# Side-chain replacements in a nanobody against a Lachnoclostridium nuclear transport factor 2 family protein

The nanobody covered a mixed surface of helices, strands and loops on its target, a nuclear transport factor 2 family protein from Lachnoclostridium. Charged residues lay among aliphatic and aromatic side chains across this site. All structures and binding effects described here were predicted by a model, and none was measured experimentally.

Target sequence: MLHTFIKDYYNTISFDRVEEWKEEALRDFFVRNAILFEYKDGIYHRKTIEEYVSEFTSLIKFHPECFEKGFQEKQVSVKIIENDIGMLVSSEYEKCYRISGKEIKEYGINNMSIVKEEGILKIACLIC

Starting nanobody sequence: EVQLVESGGGLVQAGGSLRLSCVASGIVTSLKRMAWYRQPPGNERDWVATIVGEEPVYADSVKGRFTVSRDNAKNTLYLQMNSLEPEDTATYYCWDYDRMIWGQGTLVTVSS

Residues were numbered sequentially along each chain, without an antibody numbering scheme. Replacements always refer to the binder, and each trial was compared with the parent sequence, meaning the best design up to that point.

## Trial 1: Val52Tyr

The Val52Tyr mutant looked like a step backward in predicted binding. In CDR2, Val52 had rested against Ile104 on a target strand, and with tyrosine the complex could not be modelled reliably. A large aromatic ring may have been too bulky for this aliphatic contact.

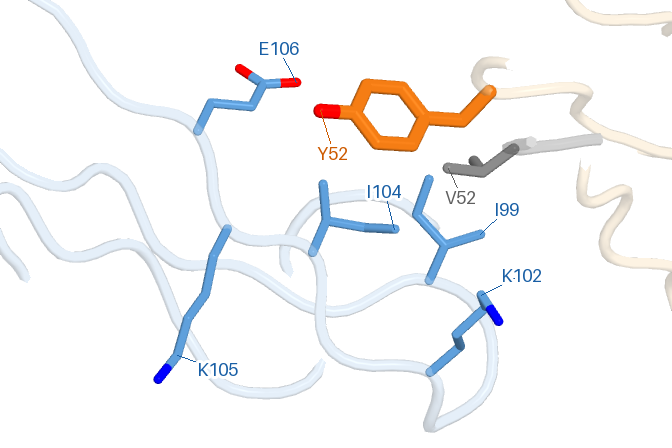
Val52Tyr is shown near target Ile99, Lys102, Ile104 and Glu106, with the old side chain gray, the new one orange and target residues blue. Dashes in these pictures mark polar contacts in a single prediction; a bond that most other predictions lack is treated as absent in the text.

## Trial 2: Val52Leu/Glu55Arg

When Val52Leu/Glu55Arg was introduced, predicted affinity fell. These CDR2 positions had supplied the contact with target Ile104 and a salt bridge to target Lys102, and the variant had no dependable placement. Arginine facing a lysine could have been repulsive, but its effect was not separated from that of the leucine.

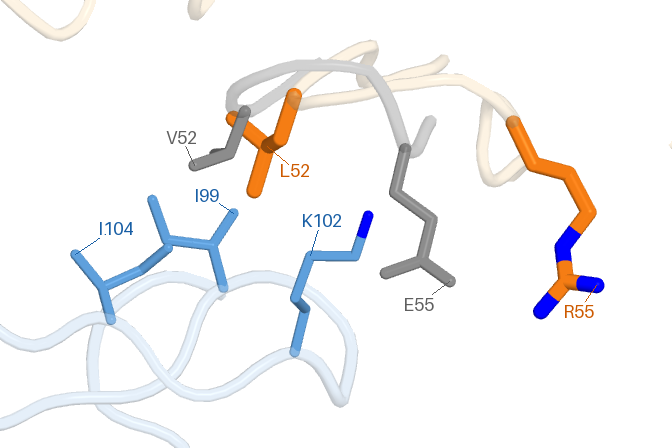
Val52Leu/Glu55Arg is shown with target Ile99, Lys102 and Ile104.

## Trial 3: Asp98Gly

The binder with Asp98Gly was expected to bind less tightly than the parent sequence. Asp98, in CDR3, had formed a backbone hydrogen bond to target Lys40 while lying near the like charge of target Glu106. Although glycine removed that charge, the binding mode became uncertain, perhaps because the loop grew too flexible.

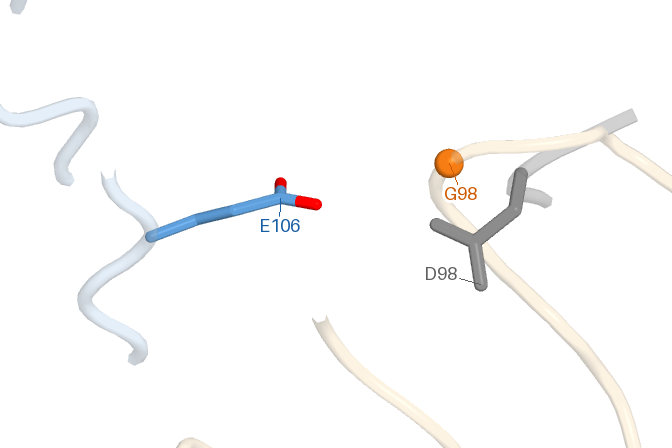
Asp98Gly is shown with target Glu106.

## Trial 4: Arg99Tyr

Arg99Tyr appeared to make little difference to predicted binding and was not retained. The CDR3 salt bridge to target Asp41 became a hydrogen bond, and binder Arg33 lost its packing against target Glu106. A neutral donor seemed an adequate partner for this loop aspartate.

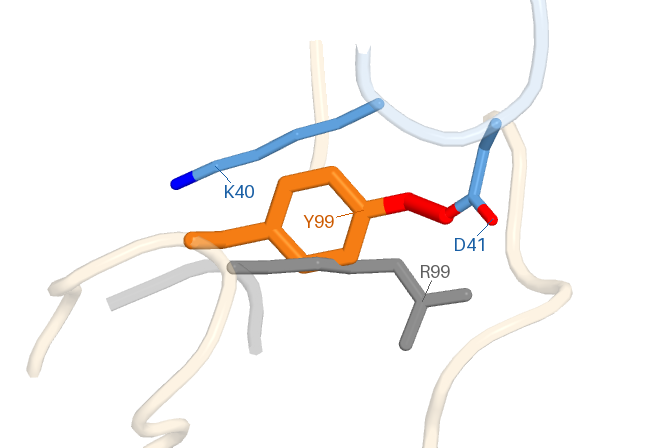
Arg99Tyr is shown with target Lys40 and Asp41.

## Trial 5: Arg33Gln/Tyr97Leu

Introducing Arg33Gln/Tyr97Leu lowered the computed affinity. Arg33, in CDR1, had formed a salt bridge with target Glu106, while Tyr97, in CDR3, had hydrogen-bonded to target Glu65 and leaned on Cys66. The model found no convincing arrangement for the variant. Loss of the charge, the ring or both could have been responsible.

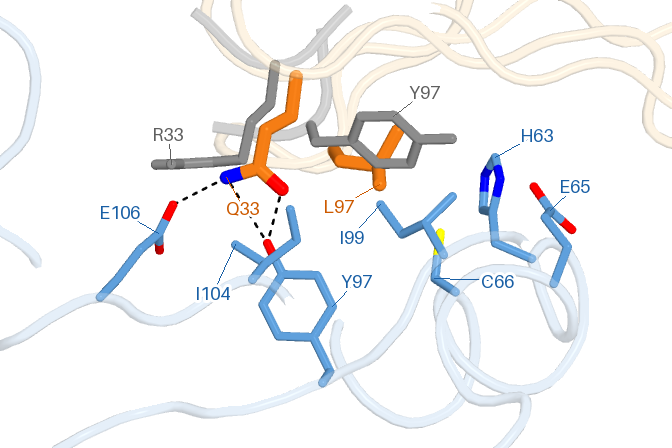
Arg33Gln/Tyr97Leu is shown with target His63, Glu65, Cys66 and Glu106.

## Trial 6: Tyr97Thr/Asp98Ser

The Tyr97Thr/Asp98Ser binder was predicted to hold the target more weakly than the parent sequence. Small polar residues replaced the CDR3 pair that had engaged target Glu65, Cys66 and Lys40, and no trustworthy complex emerged. Threonine probably could not match the reach of the ring, although serine may also have contributed.

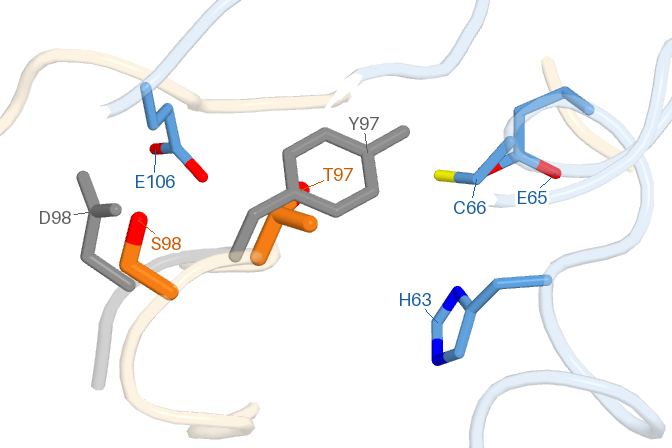
Tyr97Thr/Asp98Ser is laid onto the earlier design's pose, with target His63, Glu65, Cys66 and Glu106.

## Trial 7: Val57Ile

Val57Ile looked like an improvement in predicted binding and entered the parent sequence. This CDR2 side chain moved from target Ser100 to Ile99 and Lys102, while framework Trp47 also lost contact with Ser100. The extra carbon plausibly reached a better nonpolar surface, formed by the target isoleucine and the aliphatic stem of the lysine.

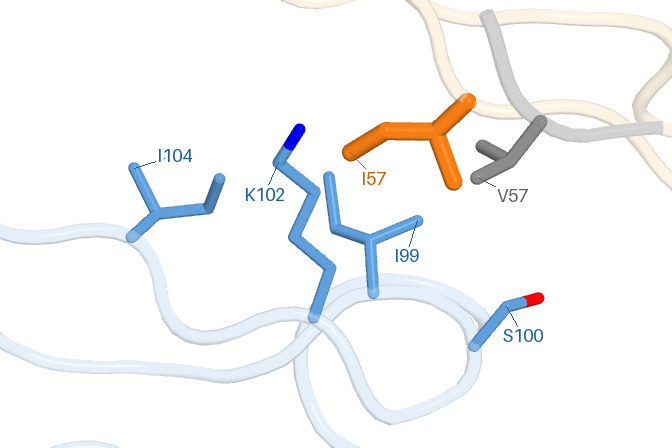
Val57Ile is shown with target Ile99, Ser100, Lys102 and Ile104.

## Trial 8: Thr29Tyr/Tyr97Leu

With Thr29Tyr/Tyr97Leu in the binder, predicted affinity fell sharply. Thr29, in CDR1, had hydrogen-bonded to target Asp41 through both backbone and side chain, and Tyr97 had engaged target His63, Glu65 and Cys66. The variant could not be positioned with confidence. Because separate parts of the interface changed together, neither replacement could be blamed alone.

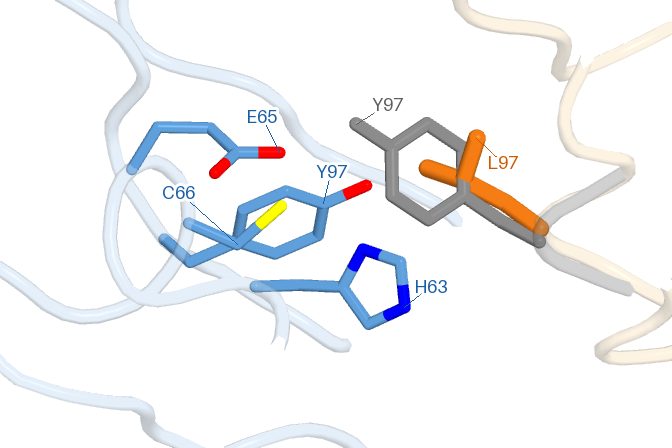
Tyr97Leu is laid onto the earlier design's pose, with target His63, Glu65, Cys66 and Tyr97.

## Trial 9: Val52Ile/Tyr97Phe

The binder with Val52Ile/Tyr97Phe was expected to bind far more tightly than the parent sequence, and both replacements were carried forward. Residue 52 shifted from target Ile104 to the target's own Tyr97. Binder Phe97 gave up the hydrogen bond to target Glu65, kept His63 and Cys66, and gained Leu59. Binder Arg33 also ceased to lie near the like charge of target Lys95. A wholly nonpolar ring may have settled better against the helical patch, though this trial could not apportion the gain.

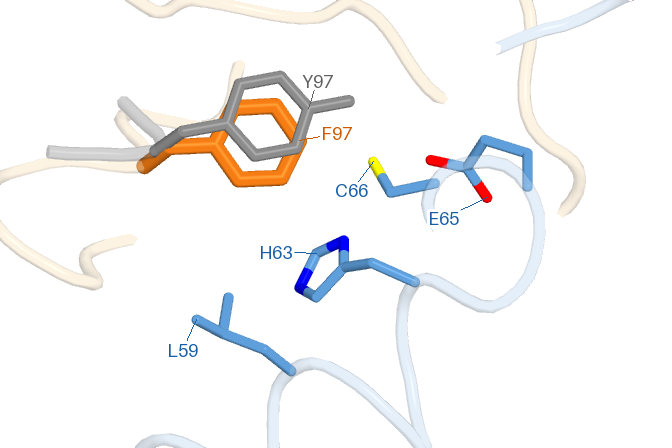
Tyr97Phe is shown with target Leu59, His63, Glu65 and Cys66.

## Trial 10: Thr50Leu

Thr50Leu looked like a large setback for predicted binding. In CDR2, Thr50 had only grazed target Glu65 and Ile99, whereas leucine pressed against Ile99. However, binder Trp47 lost its own contact with Ile99, and the salt bridge from binder Glu55 to target Lys102 disappeared. The larger side chain apparently gained its contact by disturbing its neighbours.

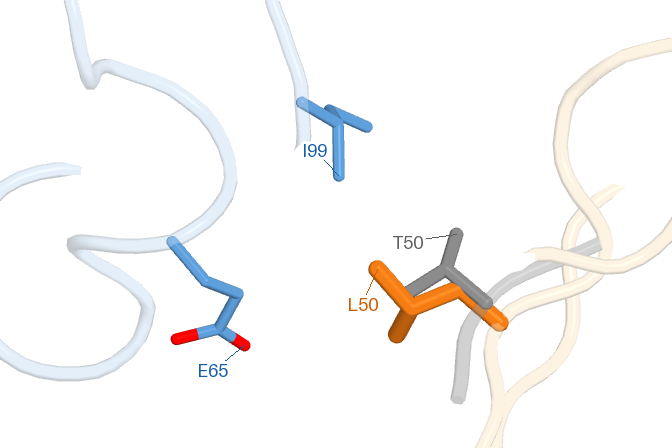
Thr50Leu is shown with target Glu65 and Ile99.

## Trial 11: Arg33Pro/Thr50Ile

When Arg33Pro/Thr50Ile was introduced, computed affinity dropped steeply. No reliable binding geometry was obtained. Proline removed the side chain that had paired with target Glu106 and may have distorted CDR1, while isoleucine again added bulk near target Glu65 and Ile99. Either change could have accounted for the result.

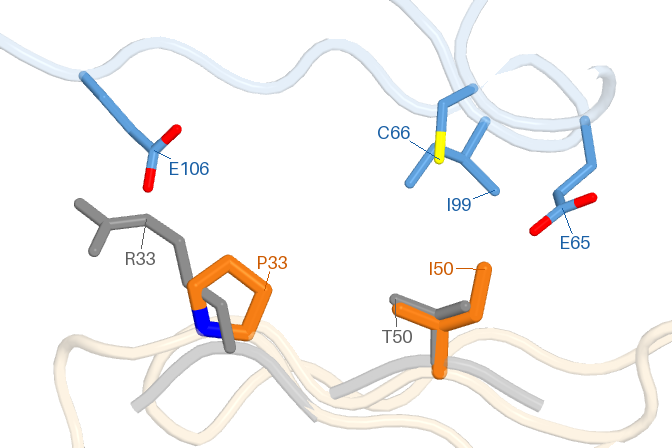
Arg33Pro/Thr50Ile is laid onto the earlier design's pose, with target Glu65, Cys66, Ile99 and Glu106.

## Trial 12: Ile57Phe

The Ile57Phe binder was predicted to bind about as tightly as the parent sequence, which kept isoleucine. The ring preserved the contacts with target Ile99 and Lys102 and extended to Ile104, while binder Tyr58 gained a backbone hydrogen bond to target Ser100. The position evidently had room for a ring, but the contacts did not explain why no benefit followed.

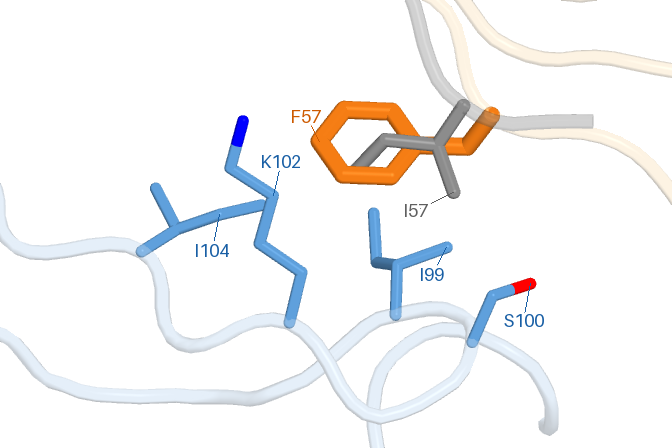
Ile57Phe is shown with target Ile99, Ser100, Lys102 and Ile104.

## Trial 13: Ile57Phe/Phe97Tyr

Ile57Phe/Phe97Tyr appeared to be a step down in predicted binding. Phe57 made the same contacts as in the preceding trial, while binder Tyr97 regained the hydrogen bond to target Glu65 and lost Leu59. Framework Tyr37 stopped packing against Glu65, and binder Ile52 gained target Ile99. Since Ile57Phe alone had been neutral, the restored hydroxyl was the likely cause, suggesting that contact with Leu59 was worth more than the hydrogen bond.

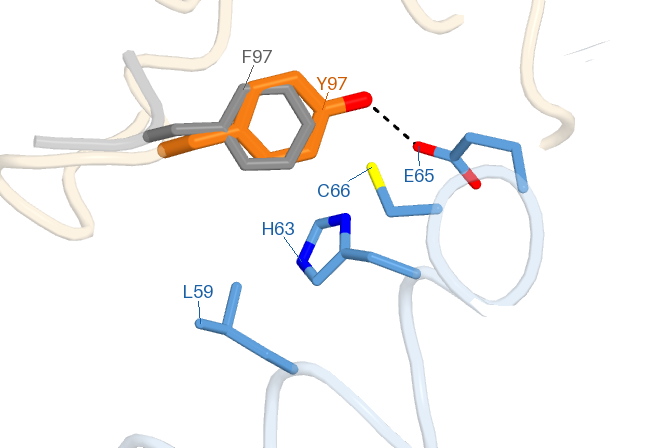
Phe97Tyr is shown with target Leu59, His63, Glu65 and Cys66.

## Trial 14: Ile27Arg/Glu55Asn

With Ile27Arg/Glu55Asn in the binder, predicted affinity held steady, and neither replacement was kept. CDR1 position 27, previously without a lasting target contact, now brushed Asp41 and Ile43. Asn55 still lay against target Lys102 but could not form the salt bridge, and binder Ile52 picked up target Ile104. The bridge therefore seemed dispensable, unless the new contacts had offset its loss.

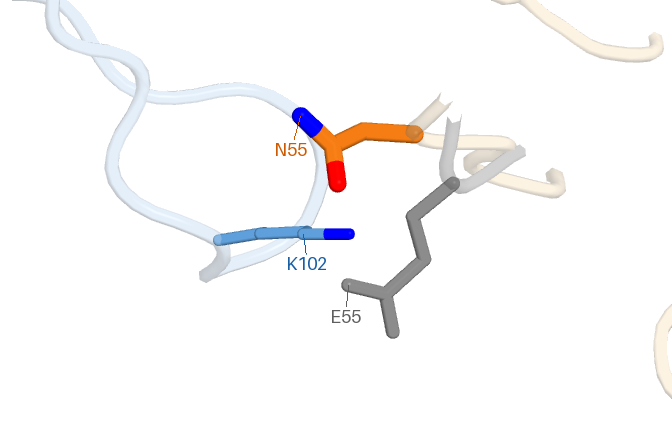
Glu55Asn is shown with target Lys102.

## Trial 15: Ile52Met/Met100Tyr

The binder with Ile52Met/Met100Tyr was expected to match the parent sequence in affinity and was not adopted. Residue 52 exchanged target Tyr97 for Ile99. In CDR3, Tyr100 retained the methionine's contacts with target Glu55 and Leu59 and added a hydrogen bond to Lys40. Both positions appeared to tolerate some variation, although opposing effects could not be excluded.

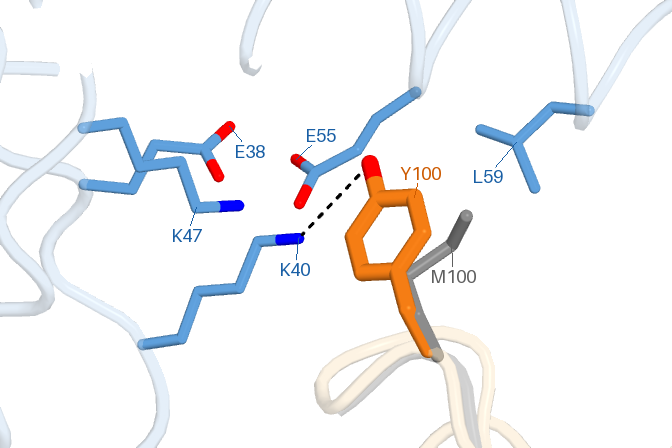
Met100Tyr is shown with target Glu38, Lys40, Lys47, Glu55 and Leu59.

## Trial 16: Phe97Leu

Phe97Leu looked like a major step backward in predicted binding. Phenylalanine had spanned target Leu59, His63 and Cys66, and with leucine the model no longer settled on a credible complex. This single replacement suggested that hydrophobicity was insufficient without the ring's broad, flat face.

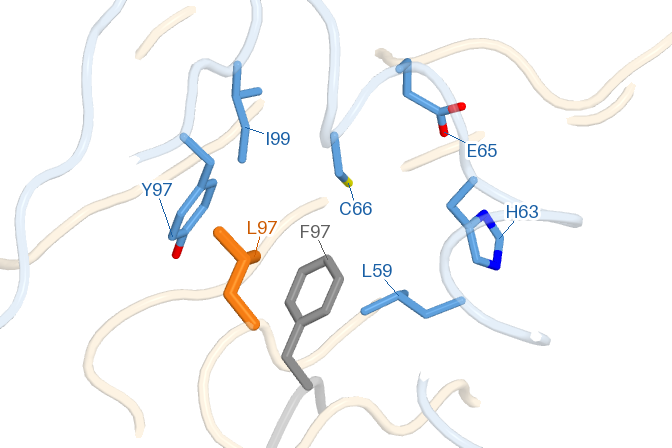
Phe97Leu is shown with target Leu59, His63, Glu65 and Cys66.

## Trial 17: Phe97Ile

When Phe97Ile was introduced, computed affinity fell heavily. The binder's placement was again unresolved. The shorter, β-branched side chain presumably could not cover target Leu59, His63 and Cys66, consistent with the poorer predictions for every variant lacking a ring here.

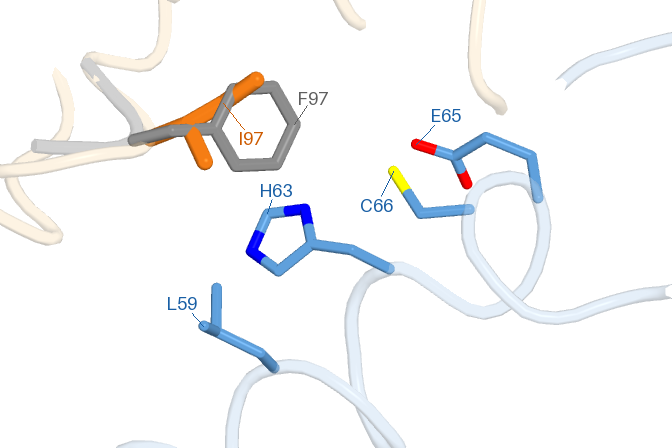
Phe97Ile is laid onto the earlier design's pose, with target Leu59, His63, Glu65 and Cys66.

## Trial 18: Met34Thr/Gly53Asn

The Met34Thr/Gly53Asn binder was predicted to bind more tightly than the parent sequence, and both replacements were retained. CDR1 position 34 made no persistent target contact before or after. In CDR2, Asn53 came marginally into contact with target Glu106, where glycine had had no steady partner. This did little to explain the gain, which may have reflected loop conformation and could not be assigned to either replacement.

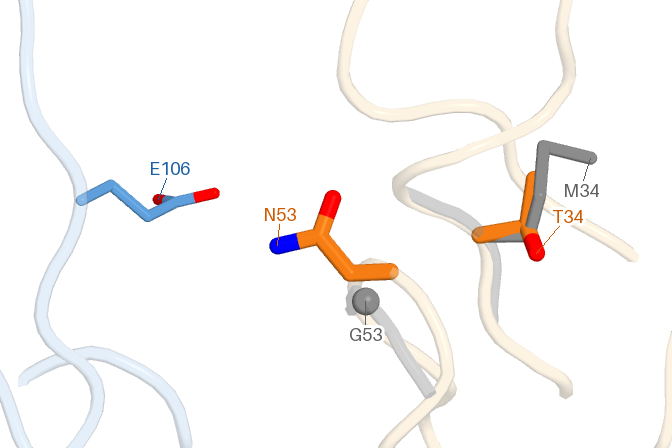
Met34Thr/Gly53Asn is shown with target Glu106.

## The resulting design

The best design overall carried Met34Thr/Val52Ile/Gly53Asn/Val57Ile/Tyr97Phe. It was predicted to bind far better than the starting nanobody, although its modelled interface was only moderately confident.

Final nanobody sequence: EVQLVESGGGLVQAGGSLRLSCVASGIVTSLKRTAWYRQPPGNERDWVATIINEEPIYADSVKGRFTVSRDNAKNTLYLQMNSLEPEDTATYYCWDFDRMIWGQGTLVTVSS

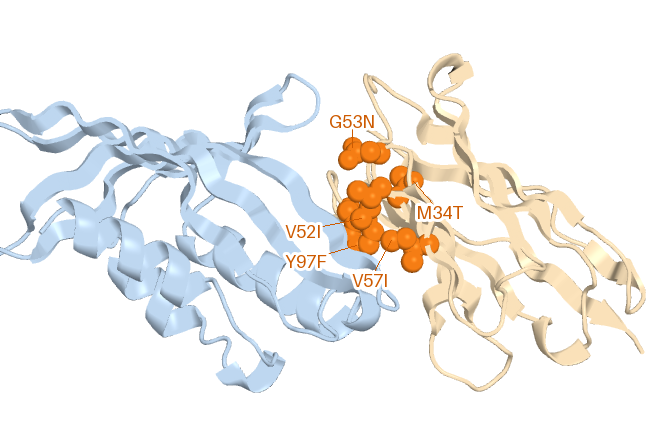
The whole final complex is shown with the target pale blue, the binder pale orange and side chains that differ from the start as orange spheres.

## What the predictions favored at this site

The clearest preference was for an aromatic ring at binder position 97, against target Leu59, His63 and Cys66, with phenylalanine favored over tyrosine. Around it, binder Tyr37, Trp95 and Trp102 met target His63, Trp47 bridged Glu65, Ile99 and Ser100, and Met100 covered Glu55 and Leu59. Of these supporting residues, only Met100 was varied.

On the target strands, the predictions favored isoleucine or phenylalanine at binder position 57, against Ile99 and Lys102. An aliphatic residue such as isoleucine suited position 52, and the small threonine suited position 50. Thr34 and Asn53 helped as a pair for unclear reasons.

Polar contacts completed the interface. Binder Thr29, Ser30 and Arg99 engaged target Asp41, the Asp98 backbone bonded to target Lys40, and binder Arg33 and Glu55 paired with target Glu106 and Lys102, respectively. Neutral polar residues appeared tolerable at positions 55 and 99, whereas both variants lacking Arg33 fared worse, each alongside another change.

The predictions argued against removing the ring at position 97, enlarging position 50, and placing tyrosine at 52 or glycine at 98. Added contacts alone did not reliably improve computed binding, and the preferred side chains appeared to be those that covered nonpolar target surface without displacing their neighbours.